The target is a STAS domain-containing protein.

Target sequence: MVQYLNQQLVVSGKIDFENAEQQYQAGLAIIKKQQSFPLVVDLTELEHGSTLALAVLVQWLRETPKNTGLHFKNVPEKMLKIIQACHLQDDLQMI

Starting minibinder sequence: MSEILAEFYSYIKKFILELFESGRYSKKWFEKFEDLMDRIVDAIEEEDYEELYELMKEFMALENQ

All structures and binding outcomes described here are computed predictions, and none has been measured.

## Design 1: I16V + E21D + E45L

In the starting binder, I16 in helix 1 lies against target T51, A55 and C86. The binder's loop residue E21 touches target Q59 and pairs with R62, while its helix 2 residue E45 forms a salt bridge with target K81.

The three swaps are predicted to impair binding severely, and the starting design remains the incumbent. No reliable bound structure emerges. A smaller hydrophobic side chain, a shorter acid and a lost charge could each contribute, but their effects cannot be separated.

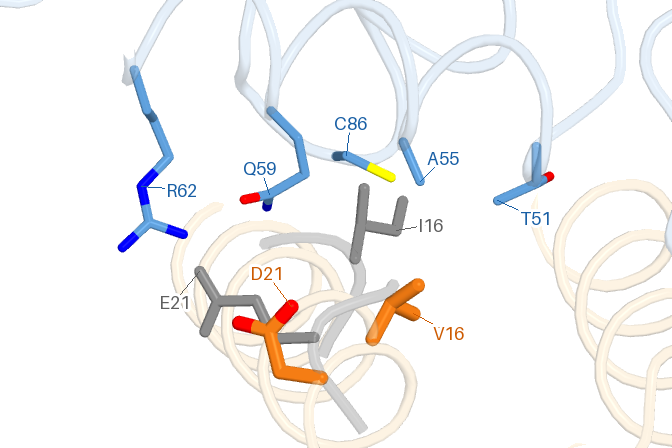
I16V and E21D overlaid on the earlier pose near target T51, A55, Q59, R62 and C86, with old side chains gray, new ones orange and target residues blue. The close-ups each come from a single predicted structure, whose polar contacts are dashed; a bond that most other predictions lack is treated as absent in the text.

## Design 2: K13R + E54R

Binder K13, in helix 1, rests on target L88 and forms a salt bridge with D91. Binder E54, in helix 3, has no stable contact with the target.

The modelled interaction gets weaker, so neither swap is kept. R13 preserves the salt bridge and hydrogen-bonds to the backbone of target H87, but leaves L88. R54 stays clear of the target. Either the lost packing or an indirect effect of the charge reversal might be responsible.

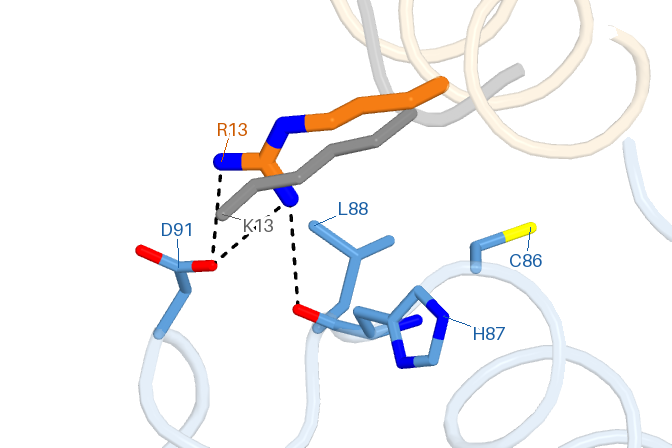
K13R beside target C86, H87, L88 and D91.

## Design 3: K13R + E21G

The same swap of binder K13, which touches target L88 and D91, is combined with removal of the E21 side chain that meets target Q59 and R62.

Predicted binding is essentially unchanged, and the incumbent stays. R13 holds both L88 and D91 this time, while G21 makes no lasting contact. The salt bridge to target R62 therefore seems dispensable, at least alongside R13.

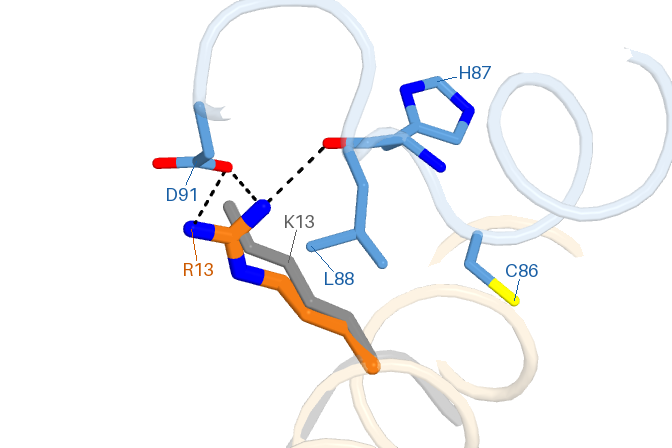
K13R with target C86, H87, L88 and D91.

## Design 4: E21D + E34D + I44G

Binder E21 pairs with target R62. In helix 2, binder E34 hydrogen-bonds to the backbone of target T51 and L52 and also to T51 itself, and binder I44 touches target A85.

This combination is predicted to impair binding greatly and is discarded. The binder has no dependable placement. Aspartate may be too short to reach the backbone groups that E34 engages, and glycine both removes packing and tends to destabilize a helix.

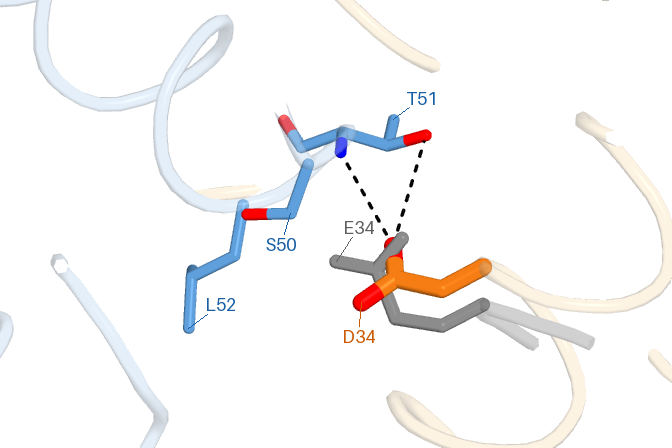
E34D next to target S50, T51 and L52.

## Design 5: Y9K + L17I

Both positions are in the binder's helix 1. Y9 lies on target H87, while L17 touches target V58 and makes backbone hydrogen bonds with Q59 and R62.

The modelled interaction gets stronger, and this design becomes the incumbent. K9 reaches target A85 as well as H87. I17 keeps the hydrogen bond to Q59 and now leans on R62 in place of V58. Binder F20 loses touch with target E21, and binder E34 gives up a hydrogen bond to T51 while retaining those to the backbone. Lysine's flexible chain may fit the surface near H87 better than a ring does, although L17I could equally account for the gain.

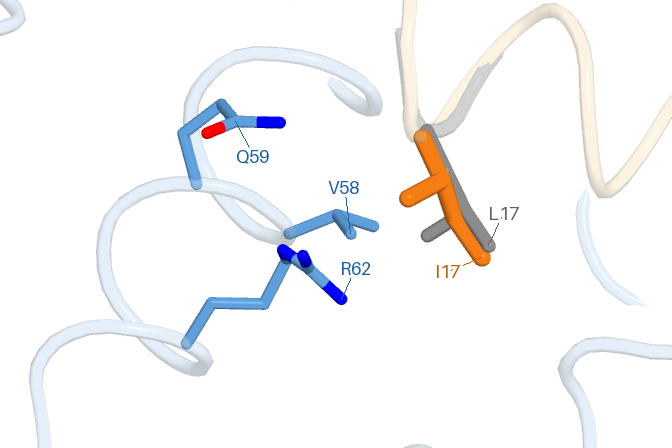
L17I near target V58, Q59 and R62.

## Design 6: I16L + L19I + V41I

Binder I16 sits against target T51, A55 and C86, and binder L19 only grazes A55. In helix 2, V41 rests on target K81 and I82.

Together the swaps are predicted to impair binding, and they are dropped. L16 trades T51 and C86 for L54 and a backbone hydrogen bond to Q59. I19 settles against target L52 and A55, I41 keeps the same partners, and binder K9 gains C86. The added contacts bring no benefit, which suggests that shape matters even among similar hydrophobic residues.

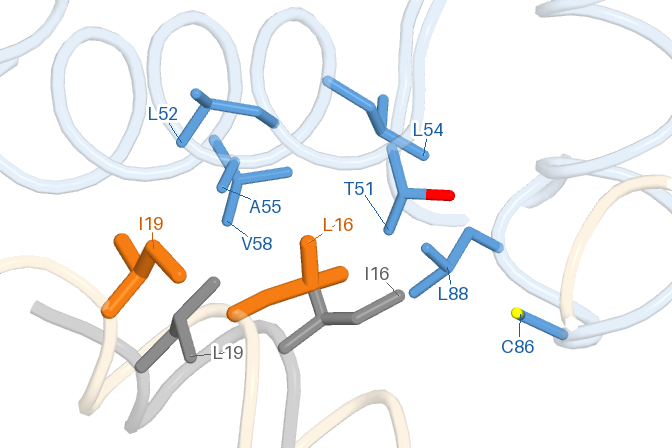
I16L and L19I among target T51, L52, L54, A55, V58, C86 and L88.

## Design 7: I12F + I16M + E34H

Binder I12, in helix 1, touches target C86, and I16 lies against T51, A55 and C86. Binder E34 hydrogen-bonds to the backbone of target T51 and L52.

The modelled interaction gets much weaker, leaving the incumbent in place. The prediction yields no trustworthy complex. Phenylalanine could crowd C86, methionine lacks isoleucine's compact branching, and histidine is a poor substitute for a carboxylate accepting backbone hydrogen bonds.

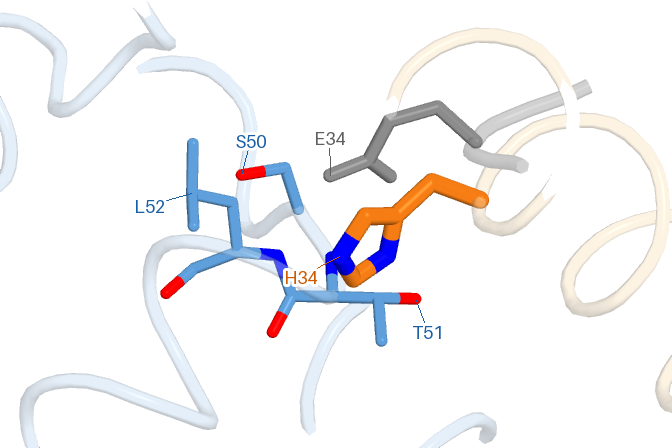
E34H superposed on the earlier pose beside target S50, T51 and L52.

## Design 8: I16L + I40L

The swap of binder I16, which contacts target T51, A55 and C86, now accompanies one at I40, a helix 2 position with no persistent target contact.

The pair is predicted to impair binding and is not retained. L16 keeps T51 and A55 but again exchanges C86 for L54, while L40 remains out of contact. Leucine's different branching at position 16 is the likelier cause, though an effect of L40 on the binder's fold is possible.

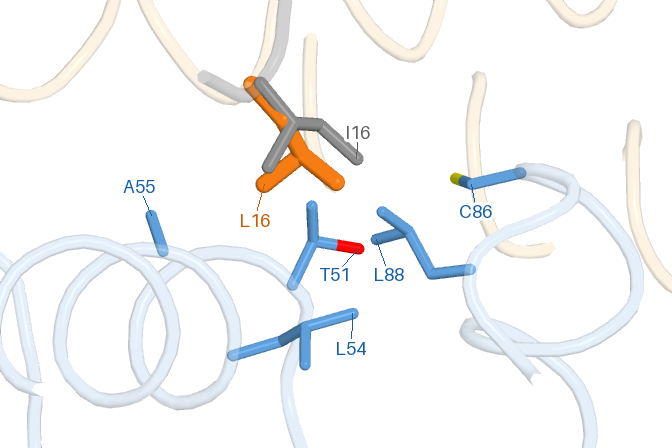
I16L with target T51, L54, A55, C86 and L88.

## Design 9: F33Y + E45A

In the binder's helix 2, F33 lies against target T51, and E45 both touches and pairs with target K81.

Predicted binding falls sharply, so the incumbent stands. No credible docked arrangement is found. Tyrosine may push a polar hydroxyl into a closely packed spot, and alanine cannot form the salt bridge. Either change could be the cause.

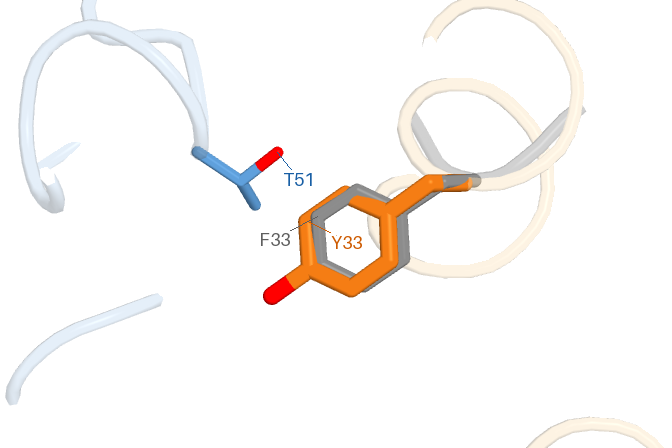
F33Y beside target T51.

## Design 10: K9Y + S10E + E34D

Binder K9 touches target A85 and H87, and its neighbor S10 just brushes H87. Binder E34 engages the backbone of target T51 and L52.

The swaps are predicted to impair binding heavily and are rejected. The bound position is too uncertain to interpret. The starting design docks with Y9, so that reversion alone is an unlikely explanation. E34D, shared with design 4, is a plausible contributor, although S10E is not excluded.

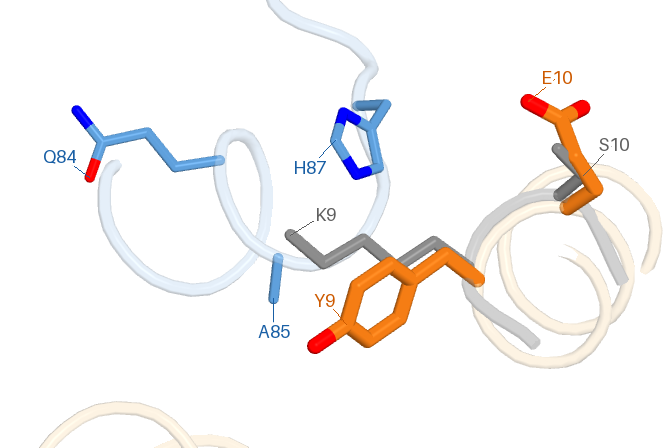
K9Y and S10E near target Q84, A85 and H87.

## Design 11: M1S + Y11L

Neither M1, at the binder's N-terminus, nor Y11, in helix 1, makes a consistent contact with the target.

This pair is predicted to improve binding, and both swaps enter the incumbent. The new residues also stay off the target. Elsewhere, binder I17 gains a backbone hydrogen bond with target R62, L19 settles onto A55, and E34 recovers its hydrogen bond to T51. The effect is presumably indirect, perhaps a small adjustment in how helix 1 sits.

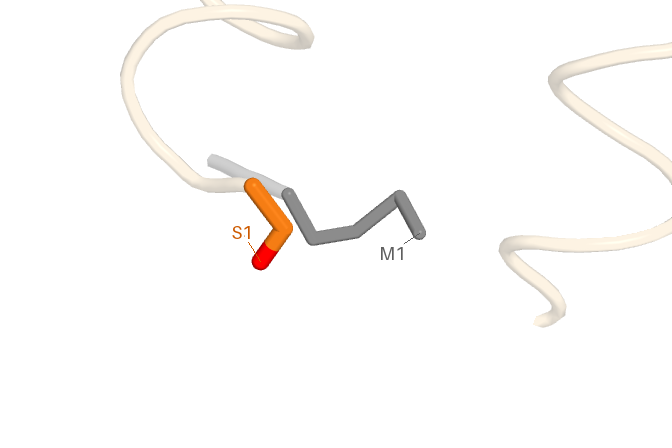
M1S, with no target residue close enough to be drawn.

## Design 12: I16L + V41I + E46N

Binder I16 contacts target T51, A55 and C86, and V41 contacts K81 and I82. Binder E46, in helix 2, has no regular partner on the target.

The modelled interaction becomes far weaker, and the incumbent is unchanged. L16 moves to target L54, A55 and V58, with a backbone hydrogen bond to Q59. I41 keeps its partners and N46 has none. Binder K9 loses A85, K13 loses its salt bridge to D91, and I17 loses its hydrogen bond to R62, a pattern consistent with displacement of helix 1.

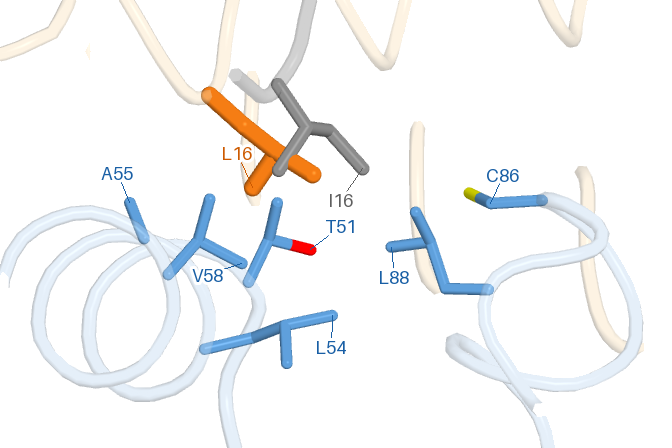
I16L among target T51, L54, A55, V58, C86 and L88.

## Design 13: K13L + K27F + F30Y

In the incumbent, K13 lies along target C86, H87 and L88 and pairs with D91. In helix 2, binder K27 touches target F17 and pairs with E18, while binder F30 rests on F17 and L52.

A large loss of binding is predicted, and none of the swaps is kept. L13 retains only L88, F27 only F17, and Y30 the same partners as before. Binder K9 trades A85 for a hydrogen bond to the H87 backbone, I16 loses C86, and I17 loses its bond to R62. Removing the positive charges that face target D91 and E18 is a likely cost, and the hydroxyl on Y30 may add to it.

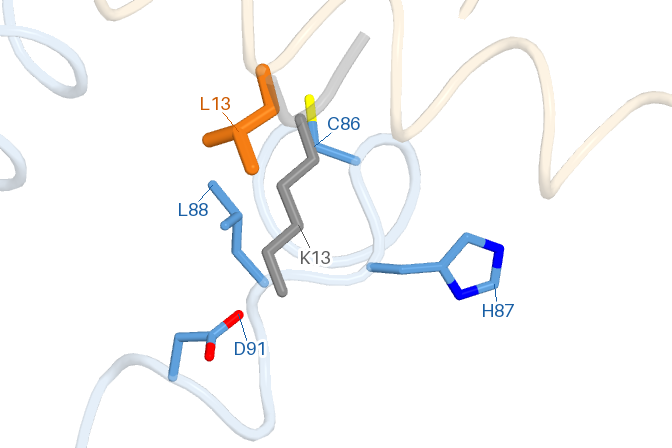
K13L beside target C86, H87, L88 and D91.

## Design 14: I16L + V41I

These swaps repeat design 12 without E46N, replacing binder I16 at target T51, A55 and C86, and binder V41 at K81 and I82.

The modelled interaction again gets much weaker, so E46N is not needed for the loss, and the incumbent holds. L16 touches only target L54 and A55, and I41 only I82. Binder K9 and I44 both leave A85, and I17 loses its bond to R62. Every design with L16 shifts that side chain toward L54 and is predicted to bind less well, which suggests a poor fit that V41I may compound.

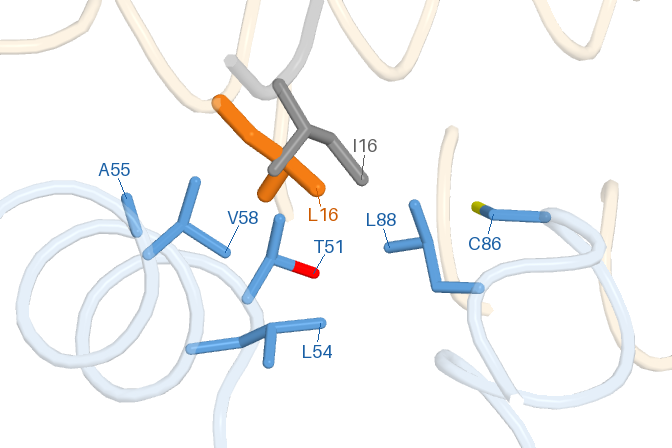
I16L near target T51, L54, A55, V58, C86 and L88.

## Design 15: I12A + K13R + M56L

Binder I12 touches target C86, and K13 spans C86, H87 and L88 while pairing with D91. Binder M56, in helix 3, has no sustained target contact.

The modelled interaction strengthens, making this design the incumbent. A12 only skims C86, and L56 stays off the target. R13 rests on L88 and hydrogen-bonds to the H87 backbone, without the D91 salt bridge. Binder F8 takes over A85 from K9, I16 shifts from C86 to V58, and I17 loses its bond to R62.

The smaller residue at position 12 may let helix 1 seat differently. K13R brings no predicted gain in designs 2 and 3, so any benefit from it probably depends on the accompanying swaps.

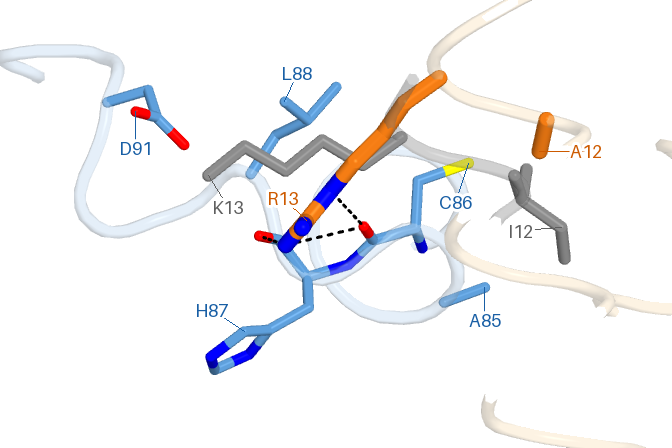
K13R and I12A with target A85, C86, H87, L88 and D91.

## Design 16: R13N + F20A + F33V

Binder R13 engages target H87 and L88. The binder's loop residue F20 covers target A20, A55, V56 and Q59, and its F33 lies against T51.

These swaps are predicted to impair binding drastically and are not carried forward. N13 hydrogen-bonds to the backbone of target C86 and H87 but leaves L88. The alanine at binder position 20 touches A55, V58 and Q59, with a backbone hydrogen bond to Q59, yet no longer reaches target A20 or V56. V33 hardly meets T51, and binder I16 also leaves T51 as it and A12 move onto C86. The new contacts probably cannot replace the surface buried by the aromatic rings.

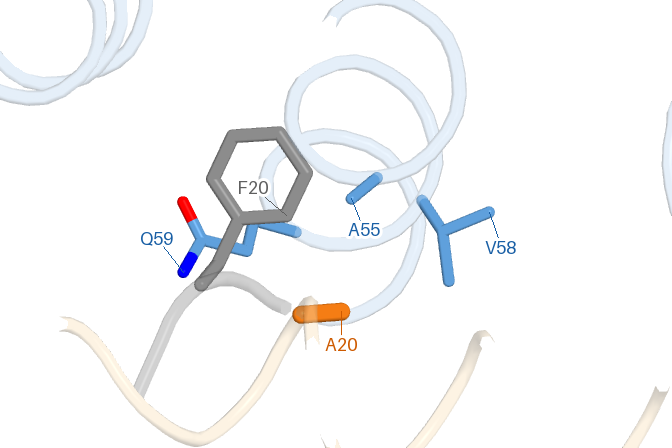
F20A, with the old binder laid onto the new pose, near target A55, V58 and Q59.

## Design 17: F8W + V41F + E45T

Binder F8, in helix 1, touches target A85. Binder V41 rests on K81 and I82, and E45 pairs with K81.

The modelled interaction gets far weaker, and the incumbent is retained. The complex cannot be placed with confidence. The larger rings may crowd the target helix that carries these residues, and threonine gives up the salt bridge.

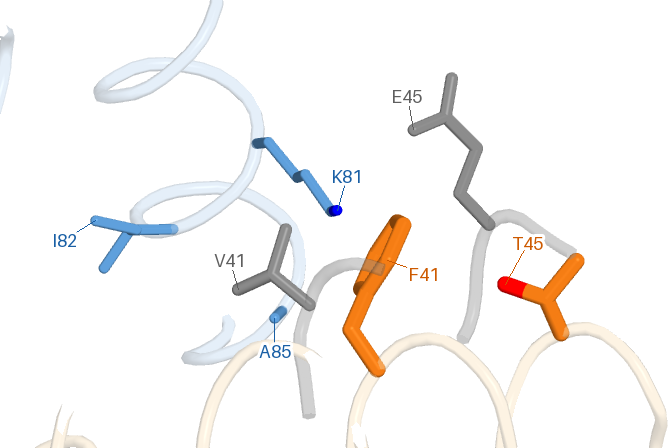
V41F and E45T beside target K81, I82 and A85.

## Final design

Design 15 is the best overall, carrying M1S, Y9K, Y11L, I12A, K13R, L17I and M56L. It is predicted to bind far more strongly than the starting design, and its interface is modelled with confidence.

Final sequence: SSEILAEFKSLARKFIIELFESGRYSKKWFEKFEDLMDRIVDAIEEEDYEELYELLKEFMALENQ

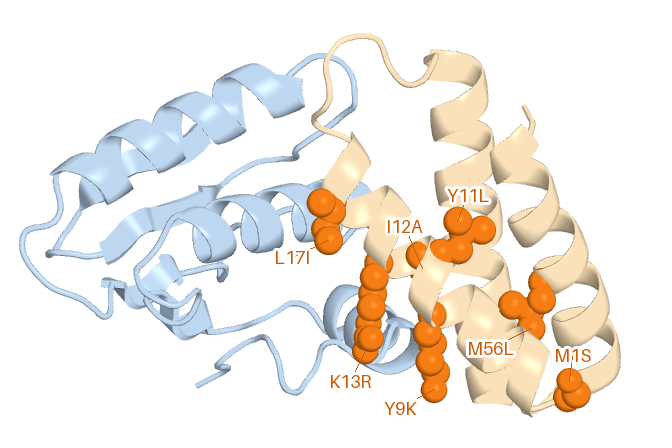
The final complex, with the target pale blue, the binder pale orange and side chains that differ from the start as orange spheres.

## What the predictions favor

Because every design combines swaps, these preferences are inferences. The predictions favor a closely fitted hydrophobic center on the binder. Isoleucine suits position 16, against target T51, A55 and V58. Phenylalanine suits position 20 over target A55 and V56, position 30 at F17 and L52, and position 33 at T51. Binder L19 and M37 add packing, and a compact valine at 41 fits target K81 and I82.

Around this center, the favored binder keeps a full-length glutamate at 34 for the backbone of target T51 and L52. It also keeps complementary charges, with K27 facing target E18, D38 facing K78 and E45 facing K81. Along target A85 to L88, it presents F8, a small residue at 12, and long basic side chains at 9 and 13.

The predictions argue against replacing binder I16, even with leucine, and against shortening or replacing E34. They also disfavor designs that enlarge V41, shrink or hydroxylate the central phenylalanines, or remove the charge from positions 13, 27 or 45.